User: The target is a cytoplasmic protein from Actinomycetota, and the design is a 63-residue minibinder.

Target sequence: MQTFLPYPSFEATAEVLDRARLGKQRVEALQILRALTVPGYGWQHHPAVAMWAGYEEALACYGLTICATWTAAGRKDTCAATIQTDFEAATHRRLIRSWSALRTAGELPPWLGDPDFHRAHQSALLRKNREYYLRYFPDVPDDLPYVWPESDRPRTRLRHDRAR

Starting binder: QKMTLEEFLKELEEQLKVFLEDEKKFEDEYGSEEEFEDSVREFLEHLEDALKEFIKEQEEENQ

Computed backbone of the complex, before any changes:
């Protein structure tokens, strides 16, 4: 369980992910969103969920960016529609702003752009598929531990919490 | 909030049920059968880690 971010840009990230990572990130982004918004959902104690706490719109933006790159390559996708539906149900809002609009509004997570965080993710991608990622990250060691940043926001109370 | 071991295990059981329902729905969304199987293994490891952390916290409270 991870949201791979070799770069702070979601679009730049999606452009360099290999097929297996790109495909899986659609599902994992959706699952993290559900872990933040659906009481009793799995993954809730995972640090990959905790780091997006209070940044559900930014996470949805990440997931939709991954899905858009996937479909632009001619592949079928149902995850984008599911992410949109789940976001609307949790927040009562339809709009998911662009990366640049989120940045301007101060609605991107504070750990986004930390060079140690992104370098650890580059290292992790080398462990997943060295043959593919070596061309992108030739000077990155493949043994860096994950950096699990904390969100500066509490988990959002959402309408699904009332059903518990 | 303070939770008993029994209550915690029931929460893990519910999380597993919900996960398996979702994984079944998303099976075809994974890029390969290998990535699907890896996702299931990672979730089971996550549940194990959550249980280990809960037990550690209970032991610290009893000190």
């Amino acid at each position: 369980m991870q949201t791979f971010l070799p770069y702070p840009s979601f679009e730049a990230t999606a452009e360099v992910l290999d097929r297996a990572r790109l495909g899986k990130q659609r599902v994992e982004a959706l699952q993290i969103l559900r872990a933040l918004t659906v009481p009793g959902y799995g993954w809730q104690h995972h640090p990959a969920v905790a780091m997006w706490a209070g940044y559900e719109e930014a996470l949805a933006c990440y997931g939709l960016t991954i899905c858009a790159t996937w479909t632009a390559a001619g592949r079928k996708d149902t995850c984008a529609a599911t992410i949109q539906t789940d976001f609307e149900a949790a927040t009562h809002r339809r709009l998911i702003r662009s990366w640049s609009a989120l940045r301007t509004a101060g609605e991107l997570p504070p750990w986004l752009g930390d060079p140690d965080f992104h370098r650890a993710h580059q290292s992790a991608l080398l462990r997943k598929n060295r043959e593919y990622y070596l061309r992108y990250f030739p000077d990155v060691p493949d043994d860096l531990p994950y950096v699990w940043p904390e969100s500066d926001r509490p988990r959002t109370r959402l309408r699904h919490d009332r059903a518990r | 909030q303070k939770m008993t071991l029994e209550e915690f295990l029931k929460e893990l059981e519910e999380q597993l049920k919900v996960f398996l329902e979702d994984e079944k729905k998303f099976e075809d969304e994974y890029g390969s059968e290998e990535e699907f199987e890896d996702s299931v293994r990672e979730f089971l490891e996550h549940l194990e880690d959550a249980l280990k952390e809960f037990i550690k916290e209970q032991e610290e409270e009893n000190q």

What is the site like?

Reply: The target's helices present basic residues (R21, K24, R26 and R34) around the hydrophobic V27 and L30. One neighbouring loop supplies Y41, G42, W43, H45 and H46, and another supplies K76, D77 and T78. The binder meets this surface with two helices and the loop between them. All structures and outcomes here are computed predictions, with no binding measurements behind them.

User: Call the best design so far the parent, and compare each mutant with it. What does S39T in helix 2 do?

Reply: It ranks worse than the starting design. Serine and threonine both only graze the target's K24 and W43, so the contacts do not explain the loss. A side chain branched close to the backbone may simply suit this helix less well.

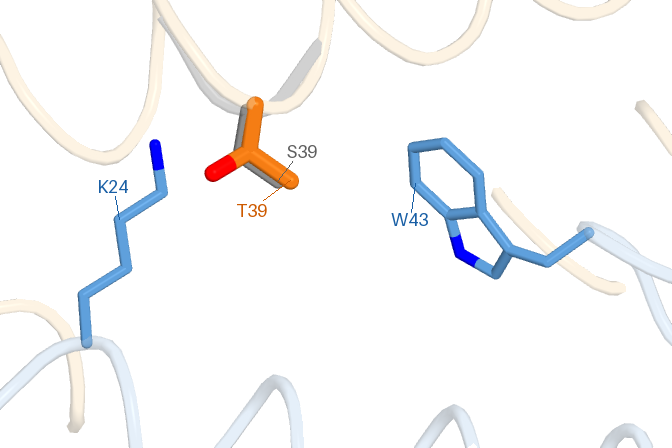
S39T beside target K24 and W43, with the old side chain in gray, the new one in orange and target residues in blue. In every panel, a dashed line is a polar contact in that particular model; some don't hold up in repeat predictions, and the text doesn't count them.

User: And E42D, further along that helix?

Reply: Predicted binding is weaker. Like glutamate, aspartate hydrogen-bonds to the backbone of target M1, forms a salt bridge with target K24 and sits near the negative charge of target E28. The contacts offer no clear cause, though the shorter side chain may reach its partners with poorer geometry.

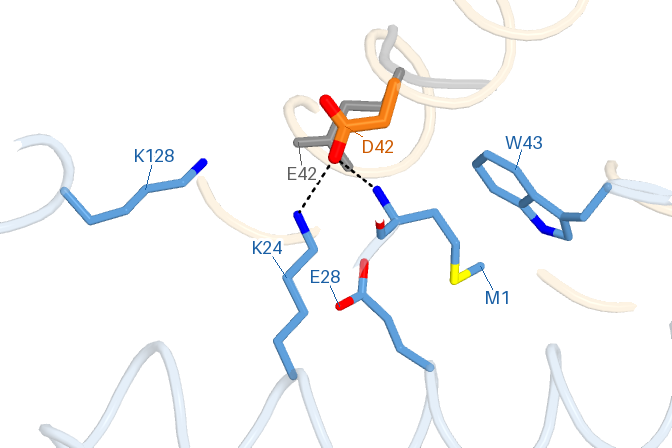
E42D with target M1, K24 and E28.

User: What about F26R in helix 1?

Reply: That is a predicted loss. Phenylalanine rests against the target's V27 and L30, whereas arginine keeps only L30 and brings a positive charge near target R34. Binder D22 also loses its hold on target Y41, and binder E29 its contact with target C79. A hydrophobic patch with a basic rim is probably a poor home for arginine.

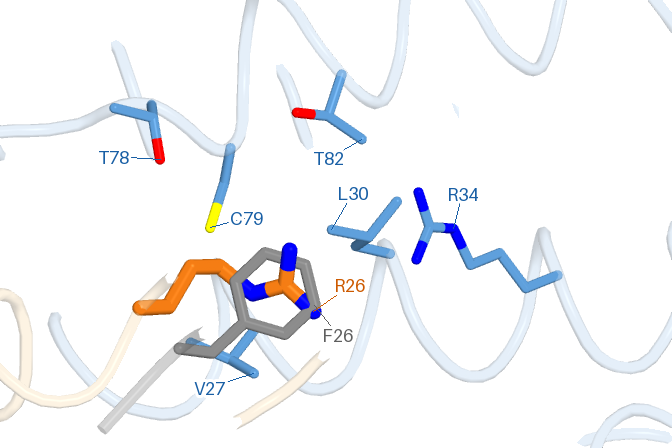
F26R with target V27, L30 and R34.

User: How does F43M in helix 2 fare?

Reply: It comes out behind in the prediction. Methionine lies against the target's G42 and W43, just as phenylalanine does. With the partners unchanged, one possible reason is that a flexible chain covers this surface less well than a flat, rigid ring.

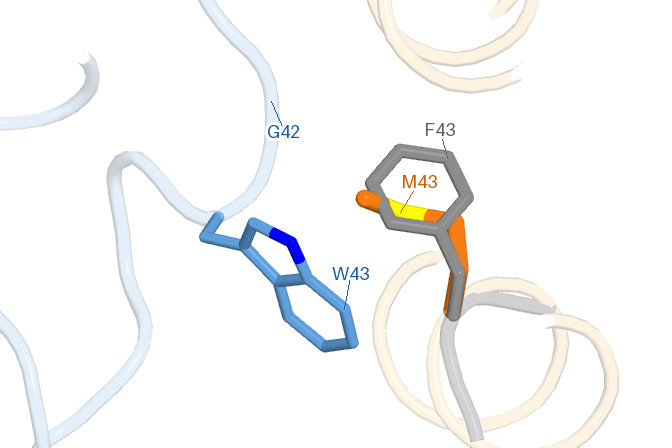
F43M with target G42 and W43.

User: What happens with E29M, in the binder's loop?

Reply: This mutant ranks far worse. Glutamate forms a salt bridge and a backbone hydrogen bond with target R26, hydrogen-bonds to the side chain and backbone of target T78, and touches target C79, despite the nearby negative charge of target D77. The mutant cannot be placed reliably, so its contacts are unknown, but methionine lacks the carboxylate that this network uses.

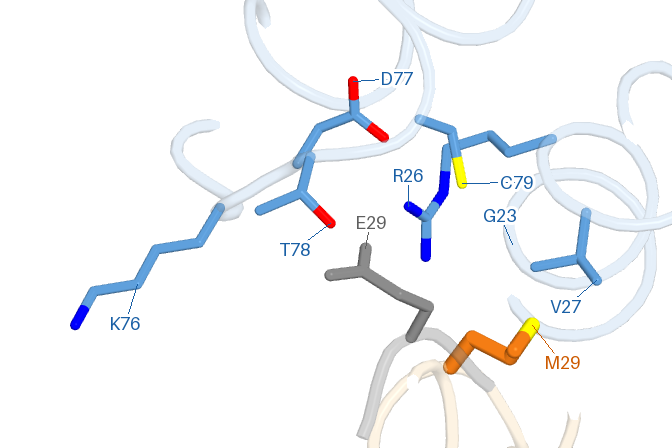
E29M with target R26, D77, T78 and C79.

User: And E35Y in helix 2?

Reply: It is expected to be a weaker binder. Glutamate sits against target A20 and forms salt bridges with target R21 and K24, while tyrosine merely leans on K24. Binder F26 gains contact with target C79, apparently too little to replace the charge pairing.

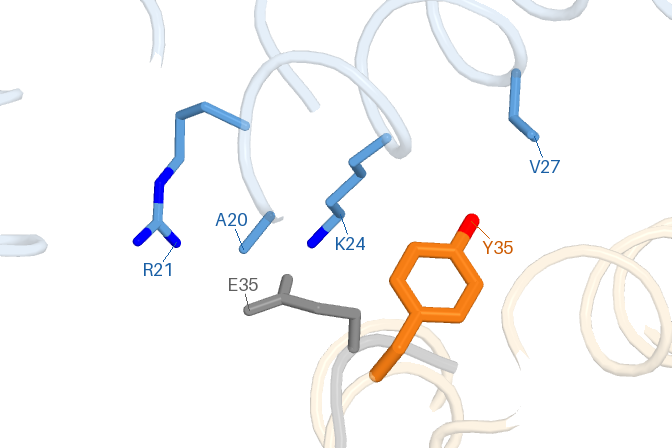
E35Y with target A20, R21 and K24.

User: What does H46N do, in the binder's second helix?

Reply: It ranks worse, so the starting design remains the parent. The binder's histidine nestles against the target's W43, H45 and H46, but asparagine reaches only W43. The smaller side chain probably leaves too much of that loop uncovered.

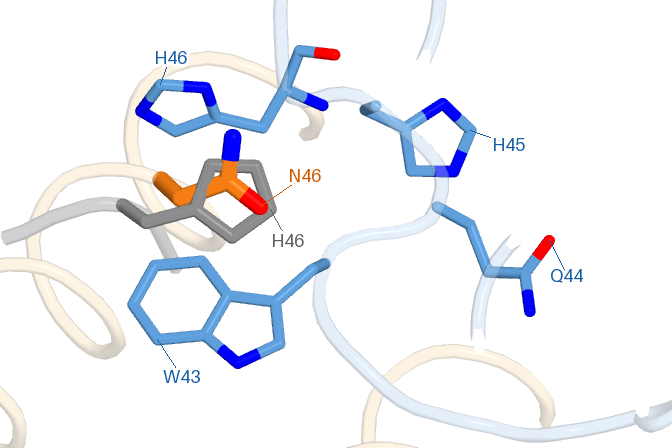
Binder H46N with target W43, H45 and H46.

User: How about E23Q in helix 1?

Reply: This is a predicted gain, and the mutant becomes the parent. Glutamate hydrogen-bonds to target Q31, whereas glutamine only brushes it. Elsewhere, binder E35 gains packing against target K24. These changes do not clearly explain the result, although removing a charge with no salt-bridge partner on the target could make this surface easier to bury.

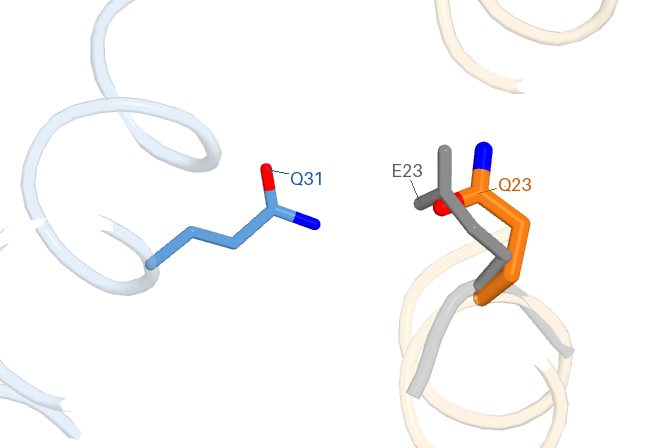
E23Q with target Q31.

User: On that parent, what does H46Y in helix 2 do?

Reply: Predicted binding is stronger, and the parent now carries E23Q/H46Y. Tyrosine preserves histidine's packing against the target's W43, H45 and H46, and adds hydrogen bonds to the backbone of target Q44 and H45. Binder Q23 also picks up a hydrogen bond to target Q31. The likely advantage is a ring that covers the loop while carrying a hydroxyl within reach of its backbone.

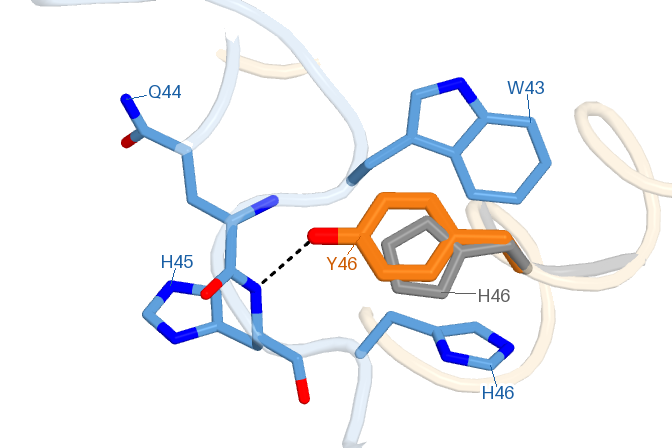
Binder H46Y with target W43, Q44, H45 and H46.

User: And F43I, a helical turn away?

Reply: It comes out far behind in the prediction. The parent's phenylalanine covers target G42 and W43, but the mutant has no dependable bound arrangement to compare with that. Isoleucine is also hydrophobic, so its shorter, branched shape may be the difficulty.

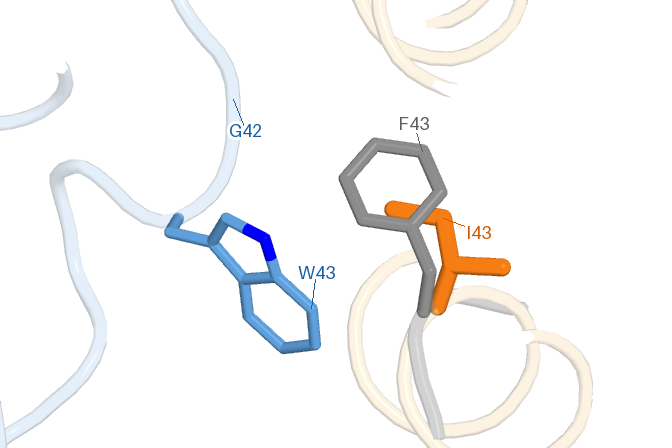
F43I laid onto the parent's pose, with target G42 and W43.

User: What about E29Y in the loop?

Reply: Predicted binding is weaker. Tyrosine rests on target V27 and gives up glutamate's salt bridge to target R26 and its hydrogen bonds with R26 and T78. Binder F26 gains contact with target C79, while binder E35 loses packing against target K24. The added hydrophobic contact seems a poor trade for the polar network.

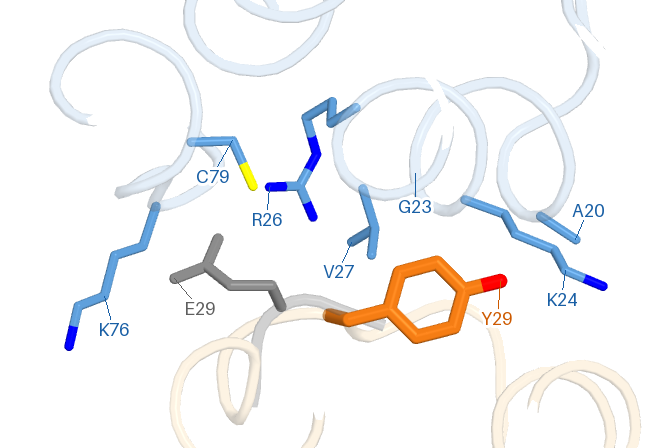
E29Y with target R26, V27 and C79.

User: How does Q15Y in helix 1 compare?

Reply: It brings a large predicted loss. In this parent, glutamine touches target G42, while tyrosine spreads across target G40, Y41 and G42. The contacts leave the loss unexplained, but they show that touching more of the target need not improve a design.

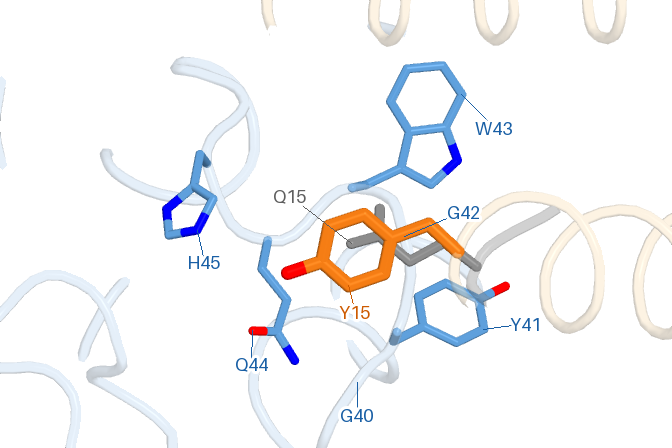
Q15Y with target G40, Y41 and G42.

User: What does E29T do in the loop?

Reply: The mutant is expected to be a much weaker binder. Threonine retains only the backbone hydrogen bond to target R26, losing the salt bridge and the contacts with target T78 and C79. It is polar, but probably too short to stand in for glutamate, and it has no charge.

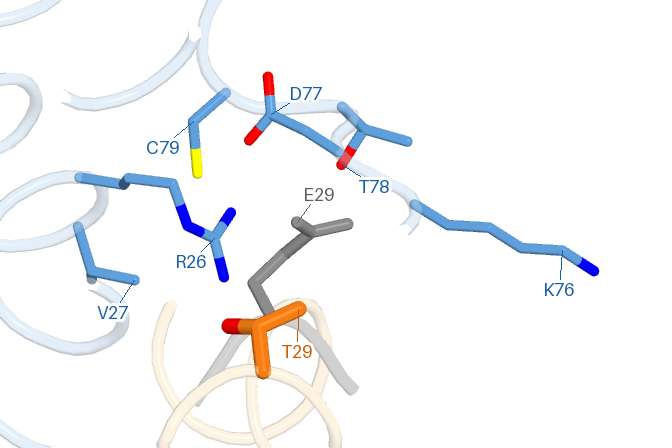
E29T with target R26, T78 and C79.

User: And E35D in helix 2?

Reply: It ranks worse than the parent. Aspartate still touches target K24, but loses the salt bridges to target R21 and K24 and the packing against target A20. Taken with E35Y, this suggests that the position needs both a negative charge and enough length to deliver it.

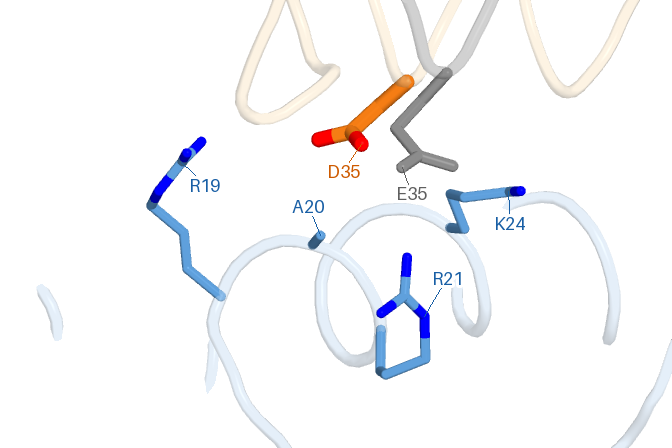
E35D with target A20, R21 and K24.

User: What happens with D22T in helix 1?

Reply: The result is a predicted loss. Threonine keeps the hydrogen bond to target Y41 and touches target Q31, but gives up aspartate's packing against Y41 and its salt bridge with target R34. Binder K25 also now lies near R34, so that arginine probably suffers from losing an acidic partner and gaining a positive neighbour.

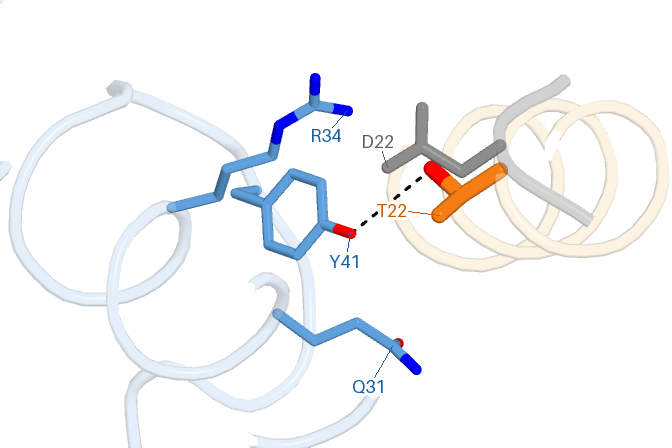
D22T with target Q31, R34 and Y41.

User: How does F43M in helix 2 fare now that the parent carries E23Q/H46Y?

Reply: Here it ranks far worse. Methionine holds on to target W43 but loses the contact phenylalanine makes with target G42. The mutation is unfavourable on both parents, and the larger loss here suggests that its cost depends on the surrounding residues.

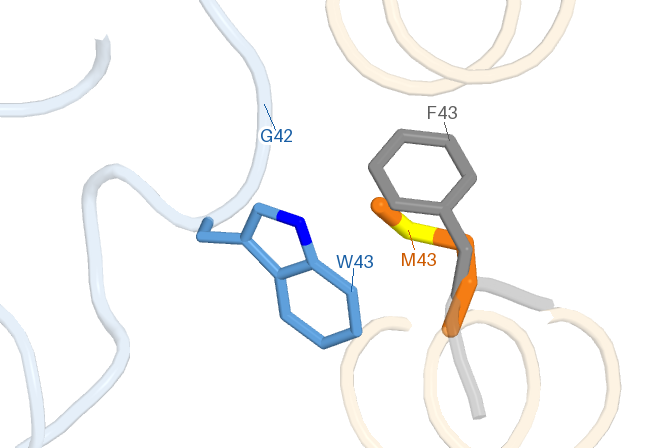
F43M with target G42 and W43.

User: What about D22E in helix 1?

Reply: It comes out ahead in the prediction, making D22E/E23Q/H46Y the parent. Glutamate keeps aspartate's salt bridge with target R34, along with the hydrogen bond and packing to target Y41. No new contact accounts for the gain, but the extra methylene may let the acid meet the same partners with less strain, and glutamate generally suits helices better.

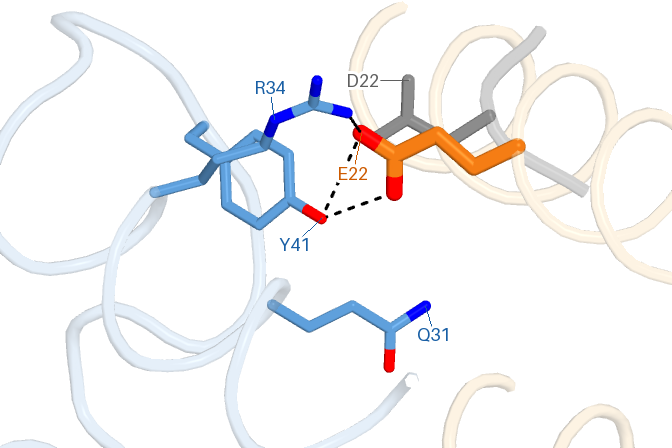
D22E with target Q31, R34 and Y41.

User: And E29D in the loop?

Reply: Predicted binding is much weaker. Aspartate retains the salt bridge and backbone hydrogen bond with target R26, and a hydrogen bond to target T78. However, it loses the bond to the T78 backbone and touches target C79 in place of K76, D77 and T78. Binder Y46 gains a hydrogen bond to the backbone of target W43, without making up the difference. Charge alone appears insufficient without glutamate's reach.

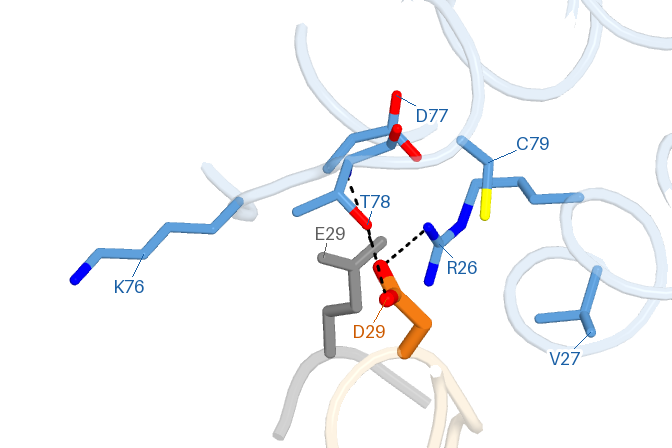
E29D with target R26, K76, D77, T78 and C79.

User: What does E29W do at that position?

Reply: It falls far behind the parent in the prediction. Tryptophan keeps the backbone hydrogen bond to target R26 and a hydrogen bond to target T78, and lies against target V27, T78 and C79. The salt bridge and the bond to the T78 backbone disappear, as does the packing of binder E35 on target K24 and of binder F43 on target G42. The bulky ring may shift the binder as well as removing the charge.

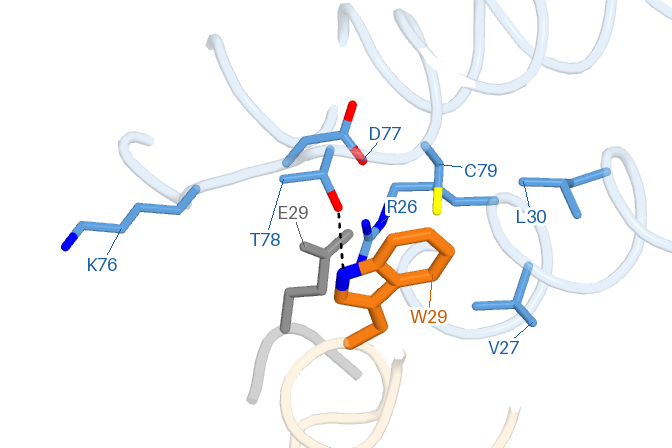
E29W with target R26, V27, T78 and C79.

User: Which design is best overall?

Reply: The one carrying D22E/E23Q/H46Y. It ranks far better than the start, and its interface is predicted with confidence.

Final binder: QKMTLEEFLKELEEQLKVFLEEQKKFEDEYGSEEEFEDSVREFLEYLEDALKEFIKEQEEENQ

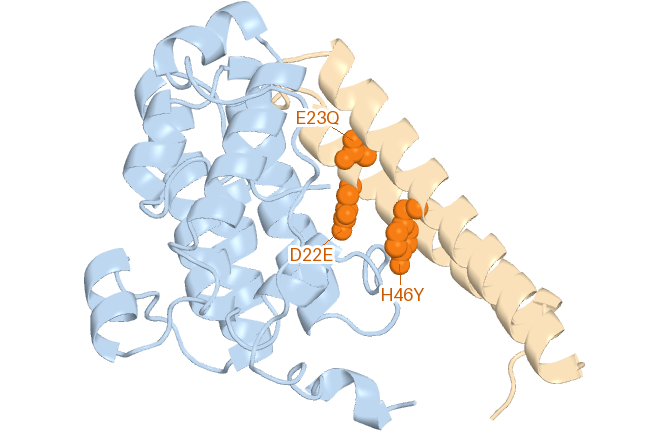
The whole final complex, with the target in pale blue, the binder in pale orange and the side chains changed from the start as orange spheres.

User: So what does this target want from a binder?

Reply: The predictions favor glutamates facing the target's basic residues: binder E22 with R34, E29 with R26, E35 with R21 and K24, and E42 with K24. Aspartate ranks below glutamate at each position, so length seems to matter alongside charge. Binder E29, which also hydrogen-bonds to target T78, is especially demanding, and every replacement tried there ranks worse.

They also favor aromatic rings at particular places: binder F26 on target V27 and L30, binder F43 on target G42 and W43, and binder Y46 against the same loop, where it can bond to the backbone. At binder position 23, neutral glutamine is preferred to glutamate opposite target Q31.

On the binder, the predictions argue against shortening or replacing the salt-bridging glutamates, and against arginine at 26, methionine or isoleucine at 43, asparagine at 46, threonine at 39 and tyrosine at 15.